# Binder design review: Drosophila melanogaster dihydrofolate reductase

The target is dihydrofolate reductase from Drosophila melanogaster.

Target sequence: MLRFNLIVAVCENFGIGIRGDLPWRIKSELKYFSRTTKRTSDPTKQNAVVMGRKTYFGVPESKRPLPDRLNIVLSTTLQESDLPKGVLLCPNLETAMKILEEQNEVENIWIVGGSGVYEEAMASPRCHRLYITKIMQKFDCDTFFPAIPDSFREVAPDSDMPLGVQEENGIKFEYKILEKHS

Starting minibinder sequence: MKFRDGFGFSQEDKQEQYESTKEAFPDFSEDQLLDLLYKTMEQAEGTWKWFMMILWDYKEAYDANR

The predicted pose of the binder on its target:
């Protein structure tokens, strides 16, 4: 069964965004997101990024689709003509995963938001790991990450992950991986 | 410094973004930095996250052509 990972930065009050932007300004976390979602072991393959309609159209026109990754948009209201060639439109996550199982050109699958897509993803038996950046303070937010089930437990970081508490712009944060256990 | 109005950013935001642009391109003249700043802000559509992502794309392209 093909699996996927989630990637998210979350503050102490479970917030992930405010008015379509990040509540915090942490440059290294942005670089980490970009690197992690693009990195493959096999140089002949690309990763996929899966997102909801609001998240996709929250990307500026000049930068969508996100480069160097297969962009997958989950929506029941969009038509294919609403999206550029090369972007995959699916009504839900399971449909996207069934399509991805029929090919071998995508290495890793990253769920990148928003809240509803994260919730759908964590409920799926295909959910493998949560790559969570824990931002160690509260921020004013209008979008939030769903409750993480107790079945997820912290595991060892990847070899290229910064270890321990980081600090930038007076904000402390830490990169963590949680893995689903049955 | 006083920056052109608009782009969805405050003057305080623009000052921070100018400093980020200068950090990424330390050898650019002020005129080059301002040209790049306004180009990047126009593309970012009022979001700090996307300003930074677009700026770094410009930096990567610049370094690849040196």
């Amino acid at each position: 069964m093909l699996r996927f990972n989630l990637i998210v930065a979350v503050c102490e009050n479970f917030g992930i965004g405010i008015r379509g932007d990040l509540p915090w300004r942490i440059k290294s976390e942005l670089k980490y997101f970009s690197r992690t979602t693009k990195r493959t072991s096999d140089p002949t393959k690309q990763n996929a990024v899966v997102m909801g309609r609001k998240t996709y159209f929250g990307v500026p026109e000049s930068k969508r689709p996100l480069p160097d990754r297969l962009n997958i948009v989950l929506s029941t209201t969009l038509q294919e003509s609403d999206l550029p060639k090369g972007v995959l439109l699916c009504p839900n996550l399971e449909t996207a995963m069934k399509i991805l199982e029929e090919q071998n050109e995508v290495e890793n699958i990253w769920i990148v938001g928003g809240s509803g897509v994260y919730e759908e993803a964590m409920a799926s038996p295909r959910c493998h790991r949560l790559y969570i950046t824990k931002i160690m303070q509260k921020f004013d937010c209008d979008t939030f990450f769903p409750a993480i089930p107790d079945s997820f437990r912290e595991v060892a970081p990847d070899s290229d992950m910064p270890l321990g508490v980081q600090e930038e712009n007076g904000i402390k944060f830490e990169y963590k991986i949680l893995e689903k256990h049955s | 410094m006083k920056f052109r109005d608009g782009f969805g950013f405050s003057q305080e935001d623009k000052q921070e973004q100018y400093e980020s642009t200068k950090e990424a391109f330390p050898d650019f003249s002020e005129d080059q930095l301002l040209d790049l700043l306004y180009k990047t802000m126009e593309q970012a559509e009022g979001t700090w996250k996307w300003f930074m992502m677009i700026l770094w794309d410009y930096k990567e392209a610049y370094d690849a052509n040196r």

All structures, and all judgments of whether a substitution strengthens, weakens or preserves binding, are computed rather than measured.

## Ile54→Gln

The predicted outcome of Ile54→Gln, in the binder's third helix, is a large loss of binding. Ile54 rests against target Lys63, whose long hydrocarbon stem can accommodate a nonpolar neighbor. Polar glutamine may suit that surface poorly, but the candidate has no reliable bound arrangement to confirm this. The starting design remains the current lead.

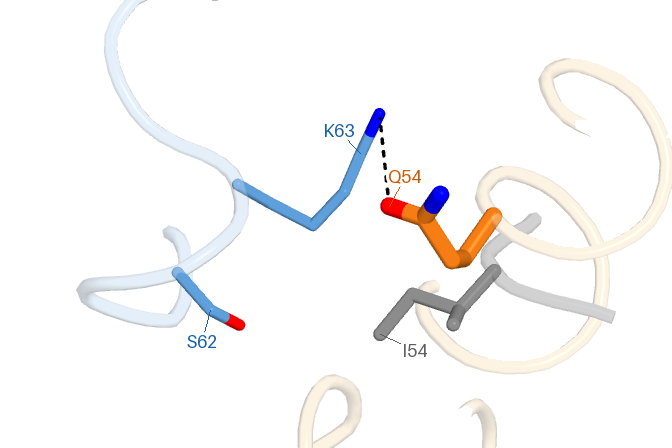
Ile54→Gln beside target Ser62 and Lys63, with the old side chain in gray, the new one in orange and target residues in blue. In every panel, a dashed line is a polar contact in that particular model; the text follows the consensus of the predictions, so the two can differ.

## Trp56→Gln

In the prediction, Trp56→Gln in helix 3 renders the binder less sticky toward the target. Tryptophan covers target Lys27, Leu30 and Lys31, whereas glutamine keeps only Lys31 and adds a hydrogen bond to target Ser34. That bond and a new salt bridge from binder Glu60 to target Lys38 apparently cannot repay the lost aromatic packing. Trp56 stays.

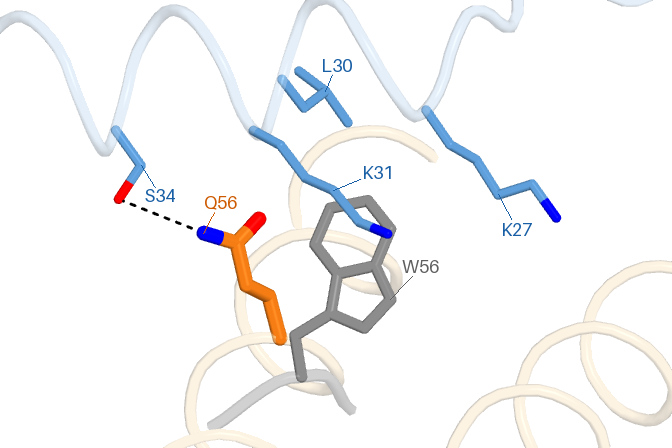
Trp56→Gln with target Lys27, Leu30, Lys31 and Ser34.

## Ala44→Ser

Predicted affinity for Ala44→Ser, in helix 2, is improved. Both small side chains only graze target Pro60, while binder Met53 newly settles against target Leu30. The added nonpolar contact may help, but nothing at position 44 itself explains the gain. This candidate becomes the current lead.

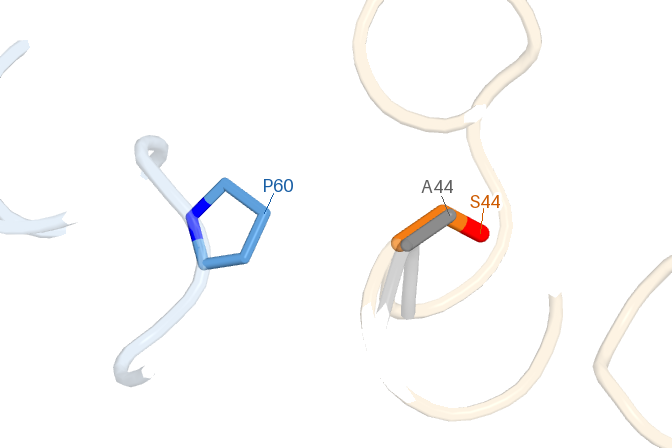
Ala44→Ser next to target Pro60.

## Trp50→Tyr

There is reason to expect that Trp50→Tyr, in helix 3, probably makes binding weaker. Tryptophan spans Val59, Pro60, Lys63 and Leu66 in a target loop, and tyrosine reaches only Val59 and Pro60. The smaller ring seems unable to cover this largely nonpolar patch. Binder Met53 also trades target Leu30 for Lys63. The substitution is dropped.

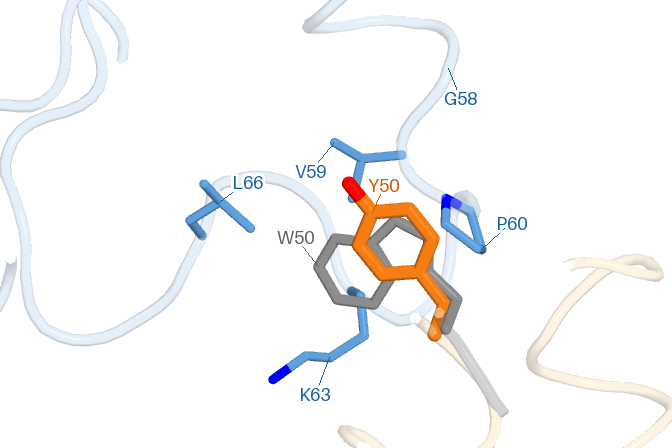
Trp50→Tyr with target Gly58, Val59, Pro60, Lys63 and Leu66.

## Trp48→Val and Met52→Tyr

The candidate combining Trp48→Val and Met52→Tyr, both in helix 3, is predicted to bind far less tightly than the current lead. Trp48 lies along target Arg25, Ile26, Lys27 and Leu30, and binder Met52 shares Lys27 and Leu30. Valine offers much less surface and tyrosine is stiffer than methionine, so either could spoil the fit. The candidate cannot be placed confidently on the target, and neither substitution is kept.

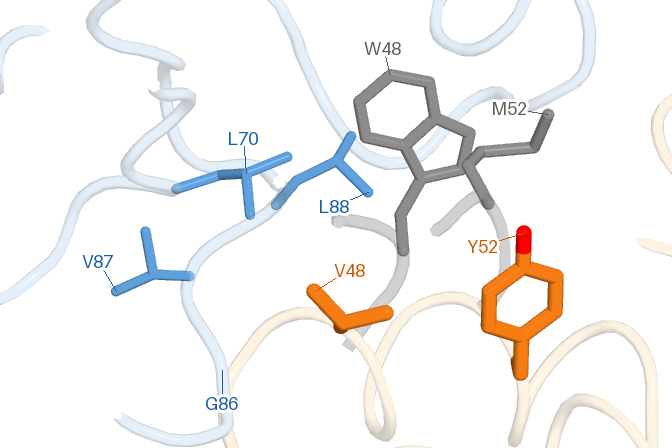
Trp48→Val and Met52→Tyr, with the old binder overlaid on the new pose near target Leu70, Gly86, Val87 and Leu88.

## Glu16→Trp and Trp56→Tyr

The computed outcome of Glu16→Trp with Trp56→Tyr is no real change in binding. In helix 1, binder Glu16 and Asp13 both lose their salt bridges to target Arg25, and the new tryptophan leans on target Lys27. Binder Tyr56 retains target Lys27 and Lys31 but not Leu30. New packing may offset these losses, although the separate effects are unknown. The current lead stands.

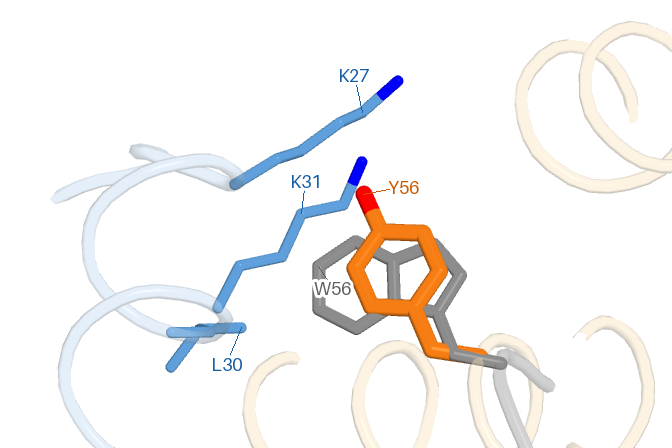
Trp56→Tyr with target Lys27, Leu30 and Lys31.

## Trp48→Asp

Modelled affinity for Trp48→Asp is severely compromised. The broad ring that covers target Arg25, Ile26, Lys27 and Leu30 gives way to a short carboxylate, and no dependable complex emerges. Despite its positive charges, this stretch of the target appears to need nonpolar coverage from position 48, where an acid would be costly to bury. Trp48 is retained.

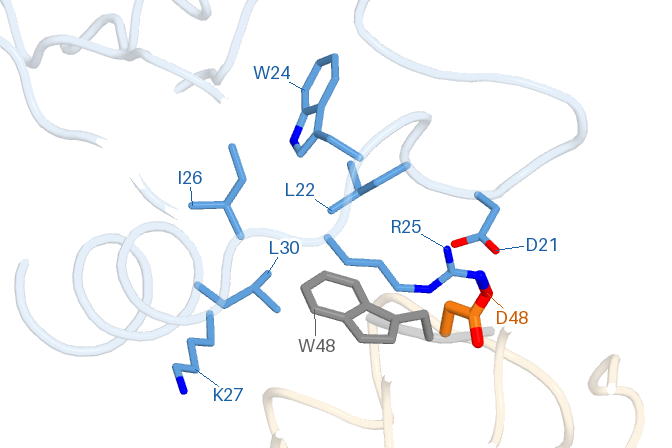
Trp48→Asp among target Asp21, Leu22, Trp24, Arg25, Ile26, Lys27 and Leu30.

## Thr47→Ile and Trp50→Met

Thr47→Ile together with Trp50→Met is expected to make binding much weaker. Thr47, in the binder loop before helix 3, touches target Asp21, and isoleucine removes its hydroxyl. Methionine removes the ring covering the patch around target Pro60. The candidate's placement is too uncertain to show which loss matters, and both substitutions are discarded.

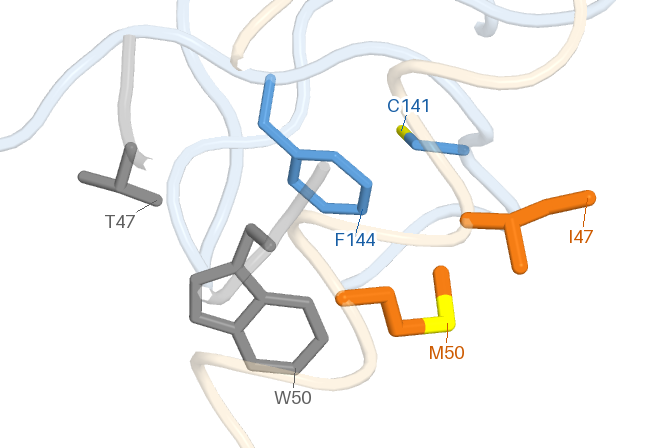
Trp50→Met and Thr47→Ile, with the old binder overlaid on the new pose near target Cys141 and Phe144.

## Trp50→Met

Taken alone, Trp50→Met gives a candidate predicted to bind far less tightly than the current lead. Methionine holds target Pro60 and Lys63 but loses Val59 and Leu66, and binder Glu45 loses its hydrogen bond to the backbone of target Glu61. A thin, flexible chain seems a poor replacement for the flat indole, and could by itself account for the preceding result. Trp50 stays.

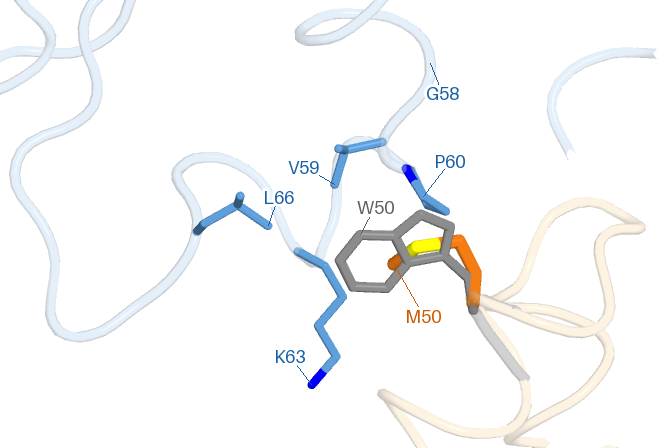
Trp50→Met with target Gly58, Val59, Pro60, Lys63 and Leu66.

## Glu16→Gln and Ile54→Glu

The predicted outcome of Glu16→Gln with Ile54→Glu is a large loss of binding. At binder position 16, the salt bridge to target Arg25 becomes a hydrogen bond. Binder Glu54 still lies against target Lys63 but forms no salt bridge with it. Given the earlier Ile54→Gln result, polarity at position 54 is the likelier cause, though this pair does not isolate it. Neither is adopted.

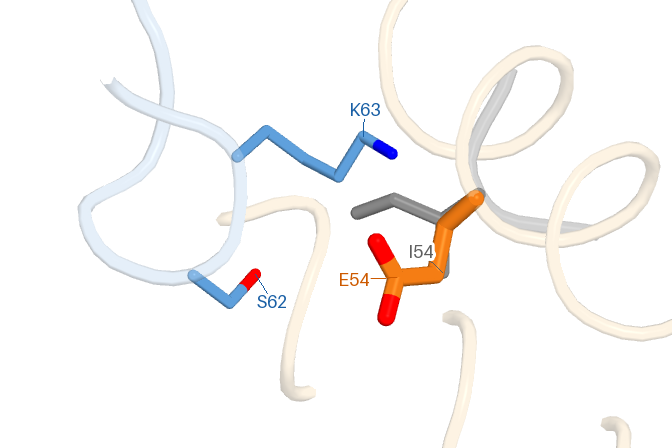
Ile54→Glu beside target Ser62 and Lys63.

## Lys49→Arg and Trp56→Phe

Lys49→Arg and Trp56→Phe, both in helix 3, render the modelled binder stickier toward the target. Arg49 preserves the positive charge, the backbone hydrogen bond to target Asp21 and the contact with target Leu22. Phe56 keeps an aromatic face against target Lys27 and Lys31. Both lose target Leu30, while binder Gln43 gains a backbone hydrogen bond to target Ser62. These contacts do not clearly explain the gain, which belongs to the pair. Both substitutions join Ser44 in the current lead.

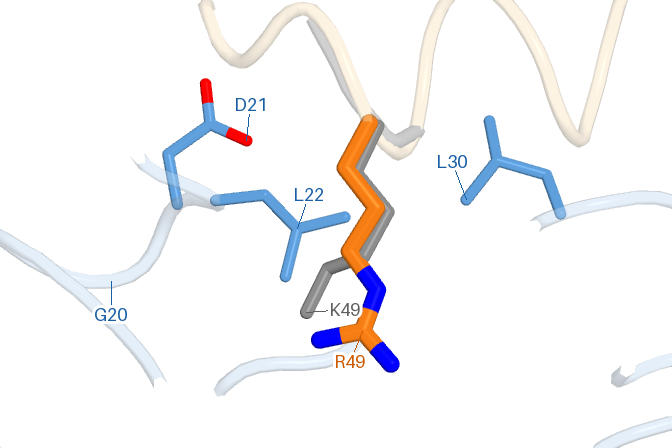
Lys49→Arg with target Gly20, Asp21, Leu22 and Leu30.

## Glu16→Trp and Thr47→Tyr

Computed affinity for Glu16→Trp with Thr47→Tyr is essentially unaltered. Binder position 16 again exchanges its salt bridge with target Arg25 for contact with Lys27, which binder Trp48 now leaves. Binder Tyr47 extends across target Gly20 as well as Asp21, and binder Arg49 adds a hydrogen bond to the Gly20 backbone. Gains and losses may cancel, and the current lead is unchanged.

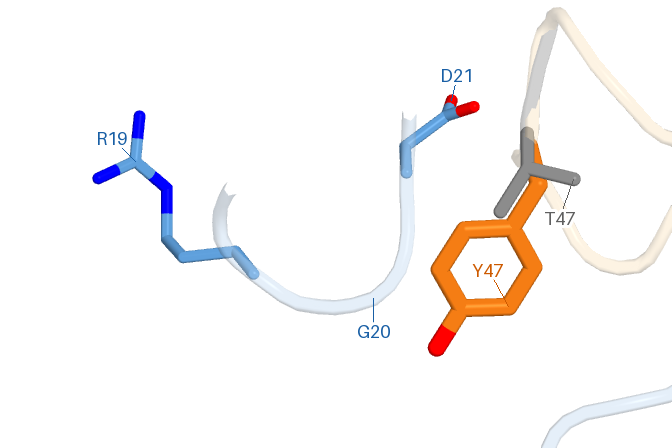
Thr47→Tyr beside target Arg19, Gly20 and Asp21.

## Ser44→Val

There is reason to expect that Ser44→Val makes binding neither stronger nor weaker. Like serine, valine only brushes target Pro60, so its extra nonpolar bulk seems to find little use. Binder Glu45 loses its hold on target Pro60 and the Glu61 backbone, while binder Glu60 pairs with target Lys38. Ser44 remains.

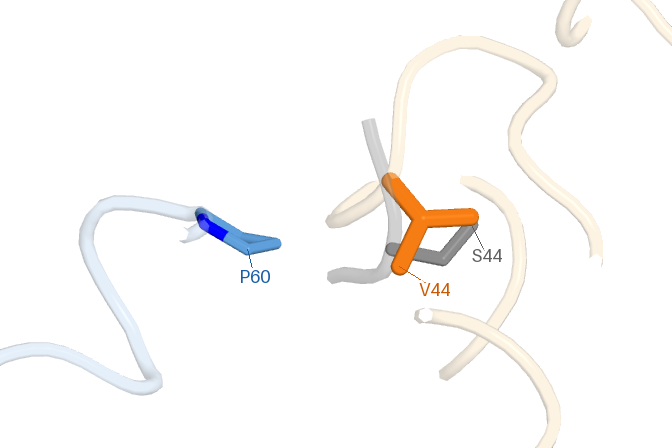
Ser44→Val next to target Pro60.

## Thr47→Ser, Lys49 position Arg49→Glu and Met53→Phe

Taken together, Thr47→Ser, Arg49→Glu and Met53→Phe give a candidate expected to bind less tightly than the current lead. Binder Glu49 brings a negative charge close to target Asp21, which binder Ser47 scarcely reaches and with which binder Trp48 loses its backbone hydrogen bond. In helix 3, Phe53 contacts target Phe33 in addition to Leu30. Charge repulsion is a plausible cause of the decline, though it is not tested alone. The candidate is set aside.

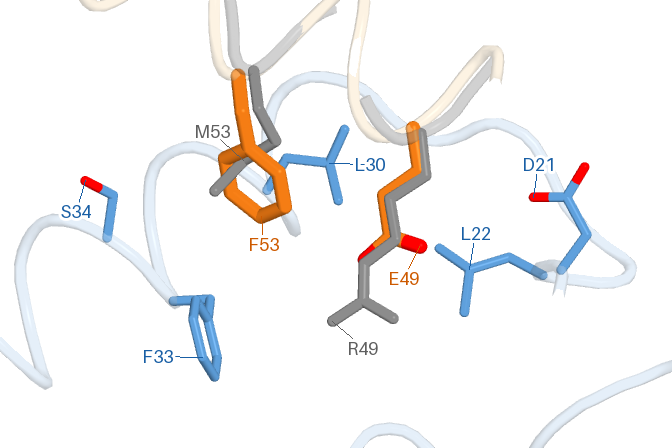
Arg49→Glu and Met53→Phe with target Asp21, Leu22, Leu30, Phe33 and Ser34.

## Gln43→His, Met52→Tyr and Phe56→Tyr

The modelled outcome of Gln43→His, Met52→Tyr and Phe56→Tyr is a loss of binding. His43 in helix 2 keeps glutamine's contacts with target Ser62, and binder Tyr56 keeps target Lys27 and Lys31. Binder Tyr52, however, loses target Leu30, and the backbone hydrogen bond between binder Trp48 and target Asp21 disappears. Flexible methionine may fit position 52 better, but tyrosine is never tried there alone. None is carried forward.

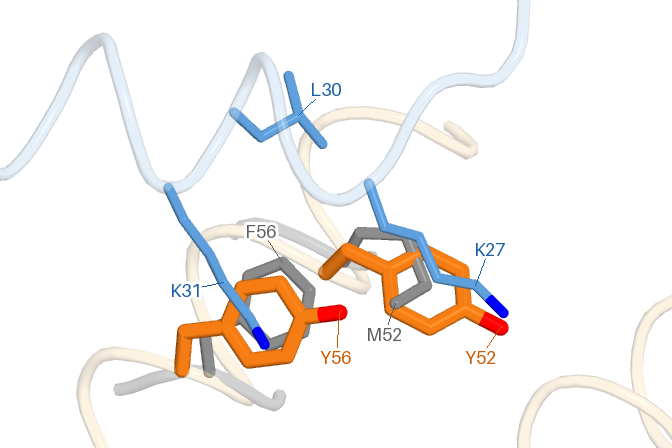
Phe56→Tyr and Met52→Tyr with target Lys27, Leu30 and Lys31.

## Ser20→Asp, Thr47→Ser and Met53→Phe

Ser20→Asp, Thr47→Ser and Met53→Phe are predicted to render the binder stickier toward the target. In helix 1, Asp20 turns a hydrogen bond with target Lys27 into a salt bridge, as binder Glu23 loses its own. Binder Ser47 hydrogen-bonds to target Asp21, and binder Phe53 meets target Leu30 and Phe33. Binder Arg49 trades its backbone hydrogen bond with Asp21 for a salt bridge, and also reaches target Leu30 and the Gly20 backbone.

Charge pairing and aromatic packing may both contribute. Ser47 and Phe53 also appear in the unsuccessful Glu49 candidate, which adds to the suspicion on that acid, although Asp20 differs too. All three substitutions enter the current lead.

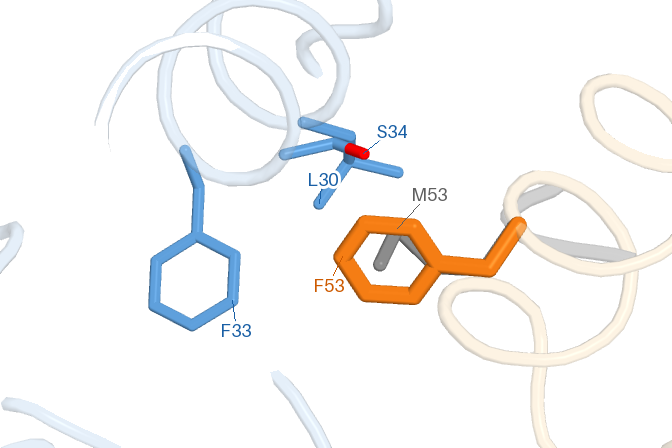
Met53→Phe with target Leu30, Phe33 and Ser34.

## Trp50→Met, revisited

Predicted affinity for Trp50→Met in this background is severely compromised. Methionine now touches target Val59 and Pro60 but misses Lys63 and Leu66, and binder Ser47 and Trp48 lose their hydrogen bonds to target Asp21. Every replacement at position 50 that can be placed confidently loses Leu66, suggesting that tryptophan's reach matters. The substitution is rejected.

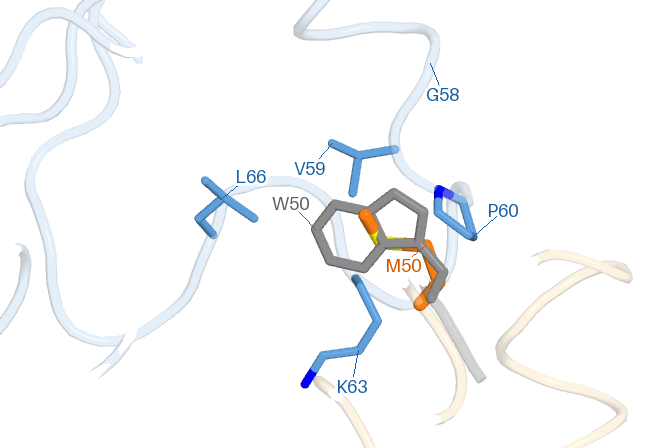
Trp50→Met with target Gly58, Val59, Pro60, Lys63 and Leu66.

## Final design

The best design carries Ser20→Asp, Ala44→Ser, Thr47→Ser, Lys49→Arg, Met53→Phe and Trp56→Phe. It is predicted to bind far better than the starting design, with a confidently modelled interface.

Final sequence: MKFRDGFGFSQEDKQEQYEDTKEAFPDFSEDQLLDLLYKTMEQSEGSWRWFMFILFDYKEAYDANR

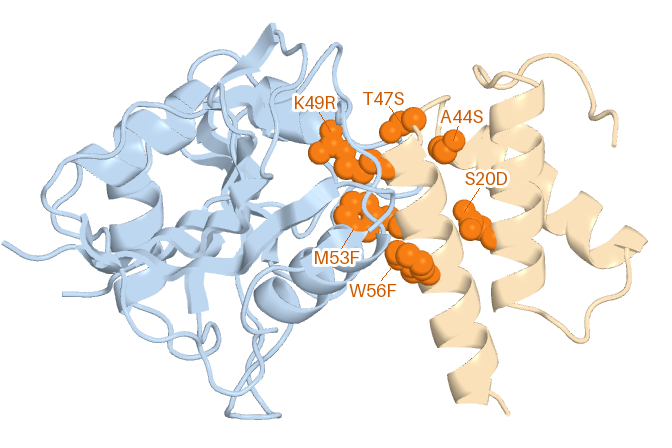
The whole final complex, with the target in pale blue, the binder in pale orange and side chains that differ from the start as orange spheres.

## What this target wants from a binder

The predictions favor a broad nonpolar face on helix 3, built around tryptophans. Binder Trp48 covers target Arg25, Ile26, Lys27 and Leu30, while binder Trp50 covers target Val59, Pro60, Lys63 and Leu66. Target Lys63 is best served by nonpolar packing from binder Ile54, with binder Asp57 supplying the countercharge. Binder Met52, Phe53 and Phe56 complete the face against the target helix bearing Lys27, Leu30, Lys31 and Phe33, though the support for these exact residues comes from combined substitutions.

Around that core, the predictions favor complementary polar groups. Binder Arg49 and Ser47 engage target Asp21, binder Asp20 pairs with target Lys27, and binder Asp13 and Glu16 pair with target Arg25. Binder positions 16, 44 and 47 appear to allow some variety.

The predictions argue against smaller side chains at binder positions 48 and 50, polar ones at 54 and glutamine at 56. Less directly, they disfavor an acid at 49 and tyrosine at 52. An added salt bridge is no assurance of stronger predicted binding: the one from binder Glu60 to target Lys38 appears repeatedly, but never in a candidate that overtakes the current lead.